Side chain changes in a minibinder against an alanine N-acetyltransferase

The target was [ribosomal protein bS18]-alanine N-acetyltransferase from Pseudomonadota.

Target sequence: MFKVTALAEEHLQESYEIEKQTNPTPWTYKNFKSSFEVGHFGLICLHKKEIAGFAIYSPIKPEAHLLNIAVAEKFQKQGAGALLLNSIIEQCKVMSISDIYLEVRISNTNAIFFYEKFGFKKDAIRENYYTGEKKEDALLMSKTLSK

Starting sequence of the 82-residue minibinder: MTLEEIREKLTKFVDLNGLDAQKPKIEKVFGHPEVAQRFQERVNESLESNPVFTTEEDIRAELLVVFVQIYTEAVKPGEISQ

In silico complex, binder last:
């Protein structure tokens, strides 16, 4: 059974291991840690004492941006990602945020289907948004929150 | 934590993060004795179960997480208004 809590400073190391495991172009630890120091909101999903996943979002009124969400491979497809995203949606509703935005690699069809199941719609394509070894387009998606 | 301590820390978190629009929702929870008690109990259960919440910043972040859960649960059946 999964449980969502705030991402505390002592959760950073274990959460970063999940980032490295799951992101083909992971954030640096410095950028990962500084994300929580800049006033972004962090959540973790726990299975007993083990971190199953984390998420980071930025509530910039009147909207929010989902910056990162990841579930460790051993916990994938067991509802941890859904619980994290639902928690963000509920937090955004309480904050009176009108829309949640995100970017996702155009090739990441599993993530796109996941977001569509939660009511995110495809908005636009941003060419060559992702850099690194090979440039890739981003799909911009959003969810409108009713009041 | 006492209910008064929770309210003070949660209000400070809201102030520090520019979440002033949430103050009326805080007032609704703390103005409803049964919802407020449920909030206090769940906060204390979380902090006892998760001893990593030791800094003021981490505690305030967890208070927001629990607050949103309590508020959402209370609004759905109409126990408090949005």
């Amino acid at each position: 059974m999964f449980k969502v809590t705030a991402l505390a400073e002592e959760h950073l190391q274990e959460s970063y291991e999940i980032e490295k495991q799951t992101n083909p172009t992971p954030w640096t630890y410095k950028n990962f840690k500084s994300s929580f120091e800049v006033g972004h909101f962090g959540l973790i999903c726990l299975h007993k004492k083990e971190i199953a996943g984390f998420a980071i979002y930025s509530p910039i009124k009147p909207e929010a941006h989902l910056l990162n969400i990841a579930v460790a491979e051993k916990f994938q497809k067991q509802g941890a990602g859904a619980l994290l995203l639902n928690s963000i949606i509920e937090q955004c509703k309480v904050m009176s945020i009108s829309d949640i935005y995100l970017e996702v690699r155009i090739s990441n069809t599993n993530a796109i289907f996941f977001y569509e199941k939660f009511g995110f719609k495809k908005d636009a394509i941003r060419e060559n948004y992702y850099t690194g070894e090979k440039k890739e387009d981003a799909l911009l998606m959003s969810k409108t929150l009713s009041k | 934590m006492t209910l008064e301590e929770i309210r003070e820390k949660l209000t400070k978190f809201v102030d520090l993060n520019g979440l002033d629009a949430q103050k009326p929702k805080i007032e609704k929870v703390f103005g409803h004795p049964e919802v407020a008690q449920r909030f206090q109990e769940r906060v204390n259960e979380s902090l006892e179960s998760n001893p990593v919440f030791t800094t003021e910043e981490d505690i305030r972040a967890e208070l927001l997480v629990v607050f949103v859960q309590i508020y959402t649960e209370a609004v759905k059946p109409g126990e408090i208004s949005q």

All structures and binding outcomes here were computed, and none was checked by experiment.

The first trial was E57R, in helix 4 of the binder, where the glutamate only grazed the target's F36. The change seemed to help predicted binding a great deal, and this variant became the parent, the design to be mutated and compared against next. The arginine lay against F36 and hydrogen bonded to its backbone. Arginine can donate a hydrogen bond to a backbone carbonyl, as a charged glutamate cannot, which probably contributed to the gain.

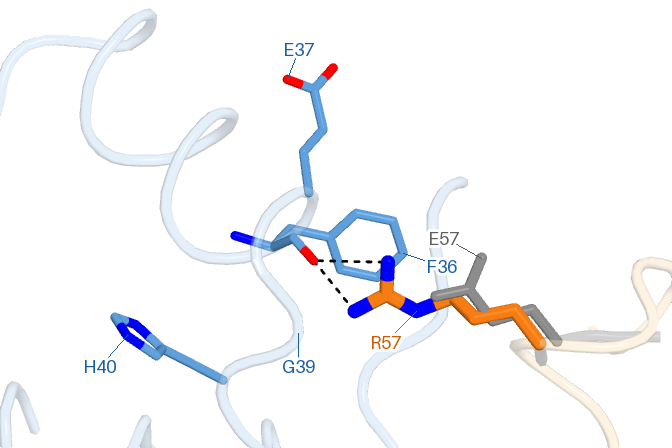
E57R is shown near target F36, E37, G39 and H40, with the old side chain gray, the new one orange and the target's residues blue. In every panel, a dashed line is a polar contact in that particular model; the text follows the consensus of the predictions, so the two can differ.

Further along helix 4 came F67I, at a phenylalanine that just brushed target V94. In summary, predicted binding went sharply downward. The isoleucine made no lasting contact with the target, binder K25 lost its hydrogen bond to the V94 backbone, and binder F53 came away from target T5. The ring may have supported the binder's own fold, holding other residues in position.

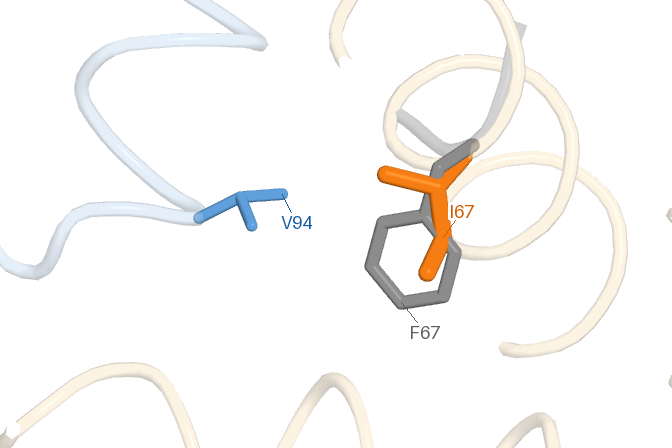
F67I is shown beside target V94.

D58F replaced a helix 4 aspartate that rested against target A8 and hydrogen bonded to the backbone of target E9, close to that residue's negative charge. Benchmarked against the parent, the variant ranked far lower for predicted binding. The binder could not be placed reliably on the target, so there were no new contacts to interpret. Plausibly, a bulky ring unable to make the hydrogen bond suited this polar spot poorly.

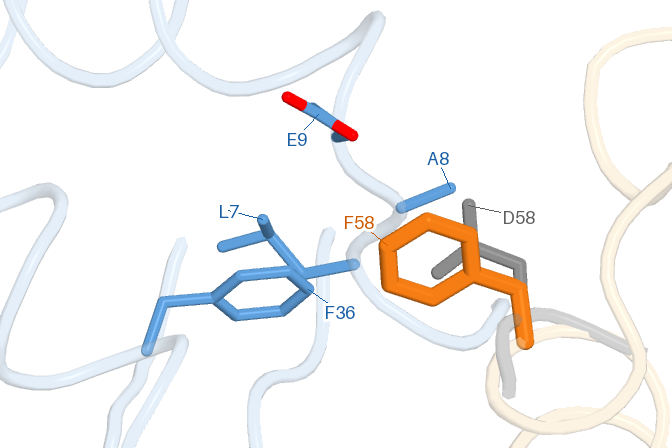
D58F is shown with target L7, A8, E9 and F36.

In a binder loop, V52H changed a valine that sat against target E10 and H11. After this mutation, the binder was expected to show a loss in affinity relative to the parent. The histidine kept those neighbors and added a hydrogen bond to E10, while binder K25 settled against target V94. These contacts did not explain the loss, though burying a polar ring can cost more than a hydrogen bond repays.

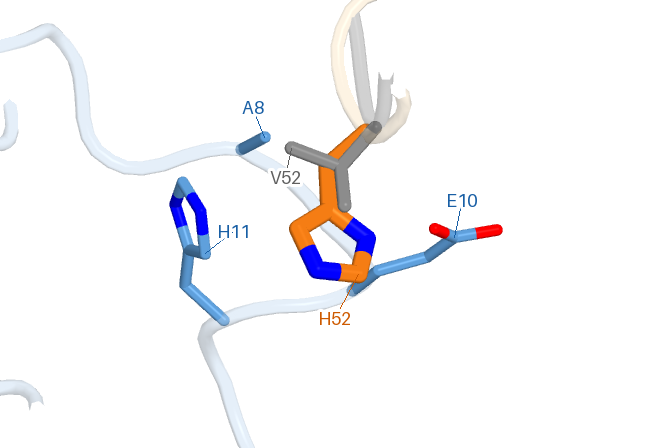
V52H is shown with target A8, E10 and H11.

Back in helix 4, Y71W exchanged a tyrosine that leaned on target V94. The predicted effect was that binding got neither stronger nor weaker, and the parent stayed. The tryptophan also leaned on V94, joined by binder K25. Either aromatic ring apparently covered this small hydrophobic side chain adequately.

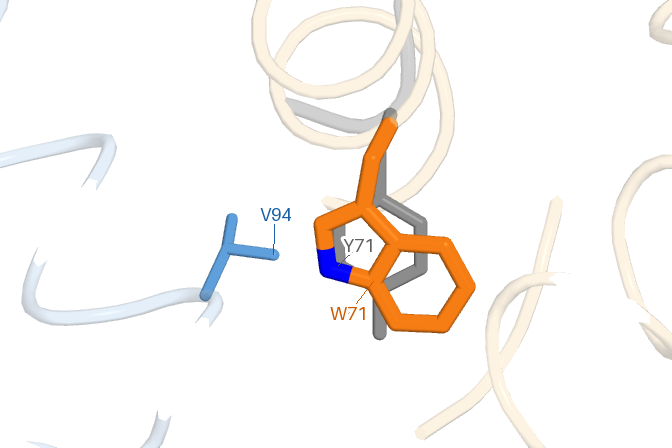
Y71W is shown next to target V94.

E62V altered a helix 4 glutamate that lay along target T5 and hydrogen bonded to the backbone of target A6. The computed outcome was a large loss of binding. No dependable bound arrangement emerged. Valine is shorter and its side chain cannot hydrogen bond, so the mutation probably removed an anchor to this target strand.

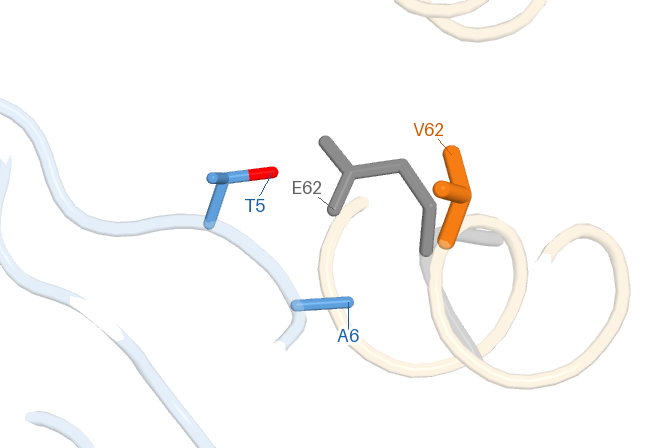
E62V is shown with target T5 and A6.

R57F replaced the binder arginine that touched target F36 and hydrogen bonded to its backbone. The change seemed to hurt predicted binding badly. The phenylalanine still met F36, but the hydrogen bond was gone. Since glutamate and phenylalanine both fared far worse than arginine, the position appeared to need a hydrogen bond donor, a positive charge, or both.

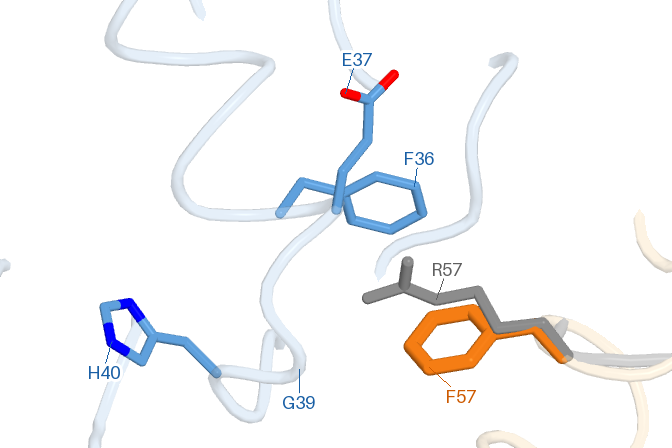
R57F is shown near target F36, E37, G39 and H40.

D58G removed the binder side chain that met target A8 and bonded to the backbone of target E9. In short, the direction of predicted binding was steeply downward. The glycine held no persistent target contact, and new packing of binder K25 on target V94 and binder R57 on target E37 did not compensate. The aspartate's contacts seemed to outweigh any repulsion from E9, and glycine may also have loosened the helix.

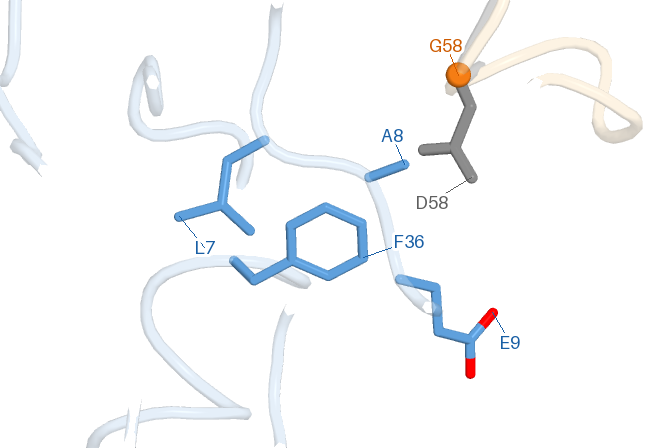
D58G is shown with target L7, A8, E9 and F36.

T72R changed a helix 4 threonine that was only in glancing contact with target E90 and V94. Set against the parent, the variant ranked far lower for modelled binding. Yet the arginine formed a salt bridge with E90 and lay against V94, while binder L19 gained contact with target F41 and binder K25 with V94. The contacts left this result unexplained. In general, an exposed salt bridge may repay little of the cost of ordering a long side chain and stripping away its water.

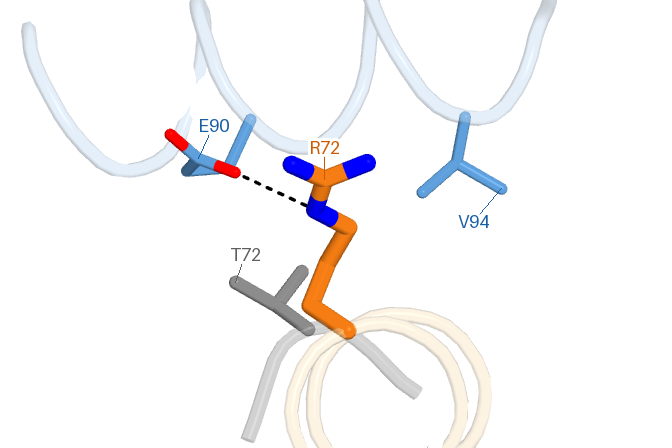
T72R is shown with target E90 and V94.

V65L, in the middle of helix 4, replaced a valine nestled against target T5 and A6. After the mutation, the binder was predicted to have less affinity than the parent. The leucine touched target V4 and T5 and no longer A6. Its extra length may have kept it from sitting where the valine sat.

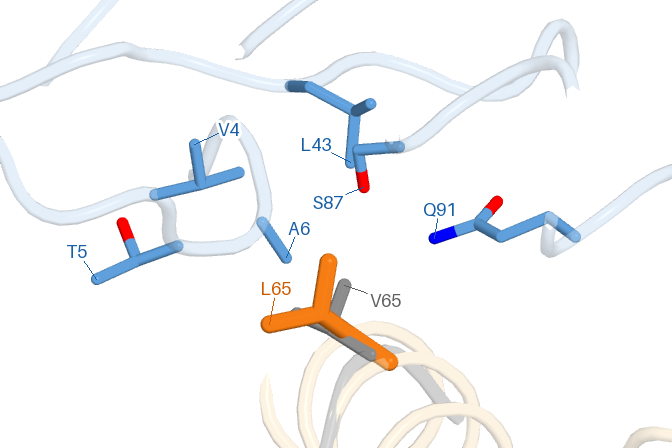
V65L is shown among target V4, T5, A6, L43, S87 and Q91.

In helix 3, S49E changed a serine whose backbone hydrogen bonded to the target's K49. The likely effect, by prediction, was that binding got stronger, and the mutation joined E57R in the parent. In place of the old contact, the glutamate formed a salt bridge with target K3, and binder K25 packed against target V94. That packing had also appeared in variants that fared worse, so the new charge pair was the likelier cause.

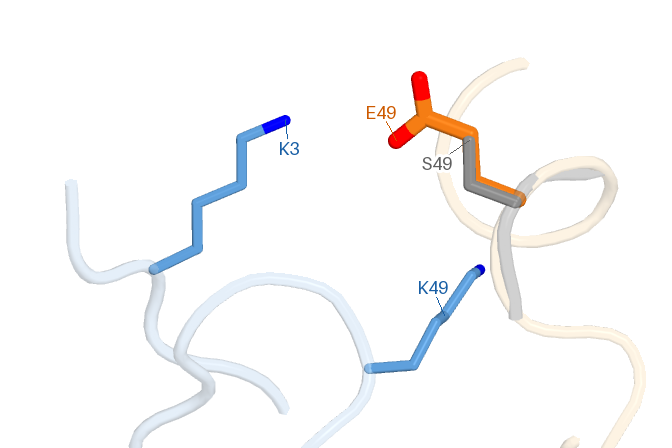
S49E is shown with target K3 and K49.

V65A shortened the binder valine that rested on target T5 and A6. The modelled outcome was a large loss of binding. The alanine only skimmed target A6 and Q91, and probably left a gap where the valine's methyl groups had been.

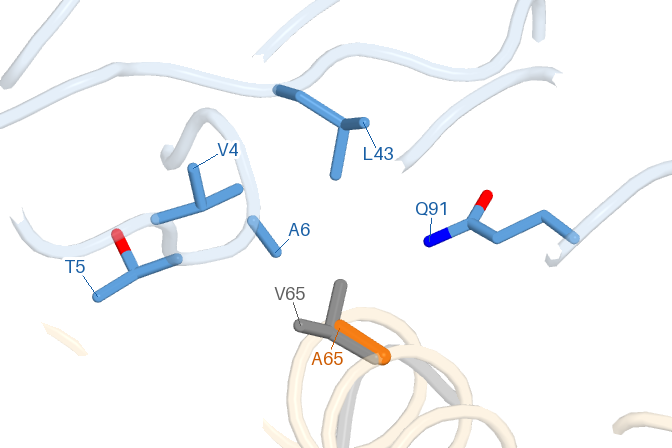
V65A is shown among target V4, T5, A6, L43 and Q91.

V65I added a carbon to that same valine over target T5 and A6. The change seemed to hurt predicted binding. The isoleucine kept those contacts and reached target L43, while binder Y71 came off target V94 and binder D58 no longer sat near the charge of target E9. The added bulk may have nudged helix 4 out of position. With alanine apparently too small, and leucine and isoleucine too large, the site looked sized for valine.

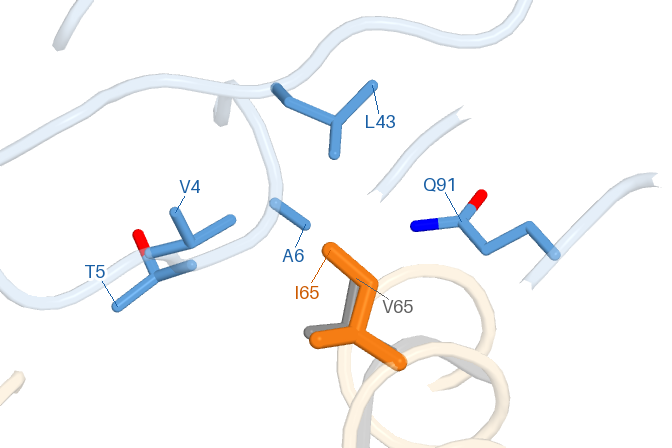
V65I is shown among target V4, T5, A6, L43 and Q91.

Next door in helix 4, L64F replaced a leucine that lay against target F41. In summary, predicted binding went sharply upward, and the mutation was carried into the parent. The phenylalanine kept F41 and extended to target Q91 and M95, and binder Q22 gained a hydrogen bond to target S96. The broad ring probably filled a largely hydrophobic space that leucine had only partly occupied.

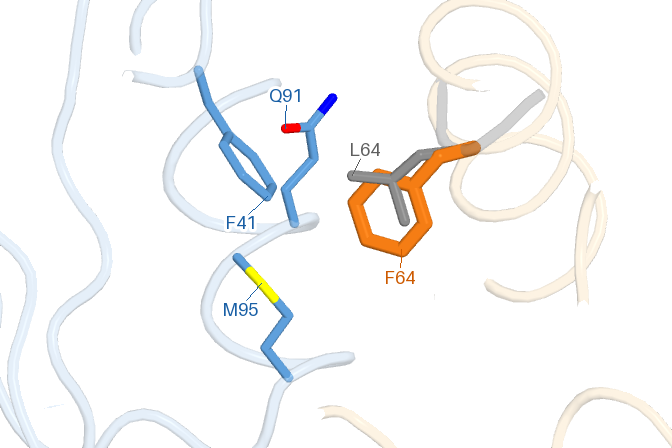
L64F is shown with target F41, Q91 and M95.

In helix 2, L19M exchanged a leucine that touched target K61 and M95. Benchmarked against the parent, the variant ranked about equally for predicted binding and was not kept. The methionine held on to M95 but not K61, which suggested that the K61 contact mattered little.

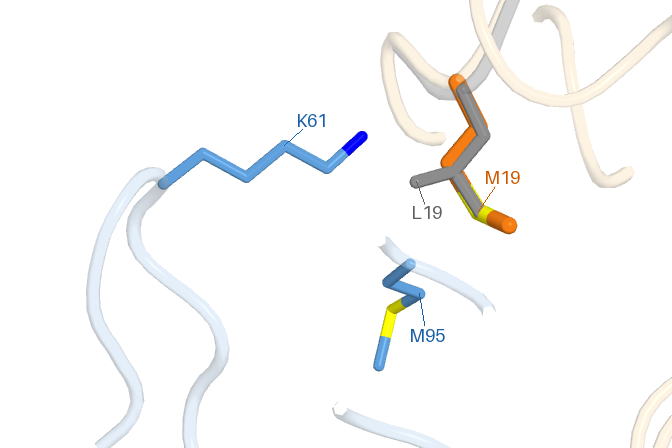
L19M is shown with target K61 and M95.

L19F put a ring in place of the same binder leucine against target K61 and M95. After this mutation, the binder was expected to lose affinity relative to the parent. The phenylalanine retained those partners and added target P59, but binder Q22 gave up its hydrogen bond to target S96 and came against target V94. A rigid ring may have shifted helix 2 in a way that leucine and methionine did not.

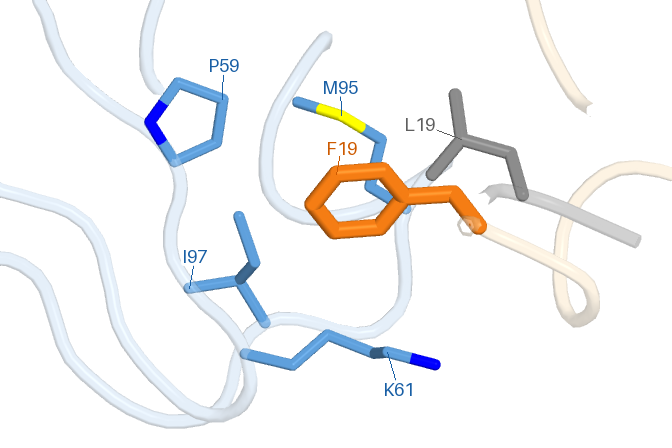
L19F is shown with target P59, K61, M95 and I97.

D58E lengthened the binder aspartate that sat on target A8 and bonded to the backbone of target E9. The predicted effect was that binding got neither stronger nor weaker, so the parent kept its aspartate. The glutamate preserved those contacts, though its charge lay close to that of E9. Elsewhere, binder V52 met A8 and binder Q69 hydrogen bonded to the backbone of target V4. Taken with phenylalanine and glycine, this suggested that the hydrogen bond to E9 mattered more than the exact length of the side chain.

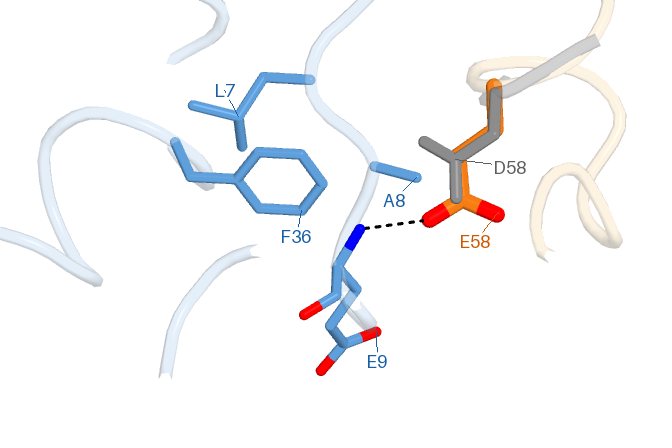
D58E is shown with target L7, A8, E9 and F36.

The best design of the series was E57R/S49E/L64F, which ranked far above the start for predicted binding and had a confidently modelled interface.

Final sequence: MTLEEIREKLTKFVDLNGLDAQKPKIEKVFGHPEVAQRFQERVNESLEENPVFTTERDIRAELFVVFVQIYTEAVKPGEISQ

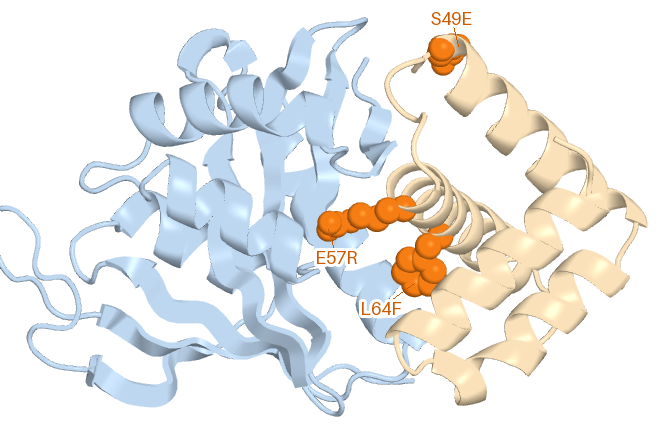
The whole final complex is shown with the target pale blue, the binder pale orange and the side chains of E57R/S49E/L64F as orange spheres.

So what did this target want from a binder? The predictions favored an interface carried mainly by helix 4, with polar side chains reaching the target's backbone. On the binder, that meant arginine at 57 for target F36, aspartate or glutamate at 58 for target E9, and glutamate at 62 for target A6. A glutamate at binder position 49 added a favorable charge pair with target K3.

The predictions also favored hydrophobic side chains matched to the room available. Binder position 64 did best with phenylalanine against target F41, Q91 and M95, and position 65 with valine against target T5 and A6. Position 19 accepted leucine or methionine beside target M95, and position 71 accepted tyrosine or tryptophan on target V94. Phenylalanine at 67 was worth keeping despite its slight contact with the target.

The binder changes to avoid were removing the hydrogen bonding groups at 57, 58 or 62, resizing the valine at 65, and placing phenylalanine at 19, histidine at 52 or arginine at 72. Several of those mutations added contacts and still lowered predicted binding, so a new contact alone was a poor guide to a better design.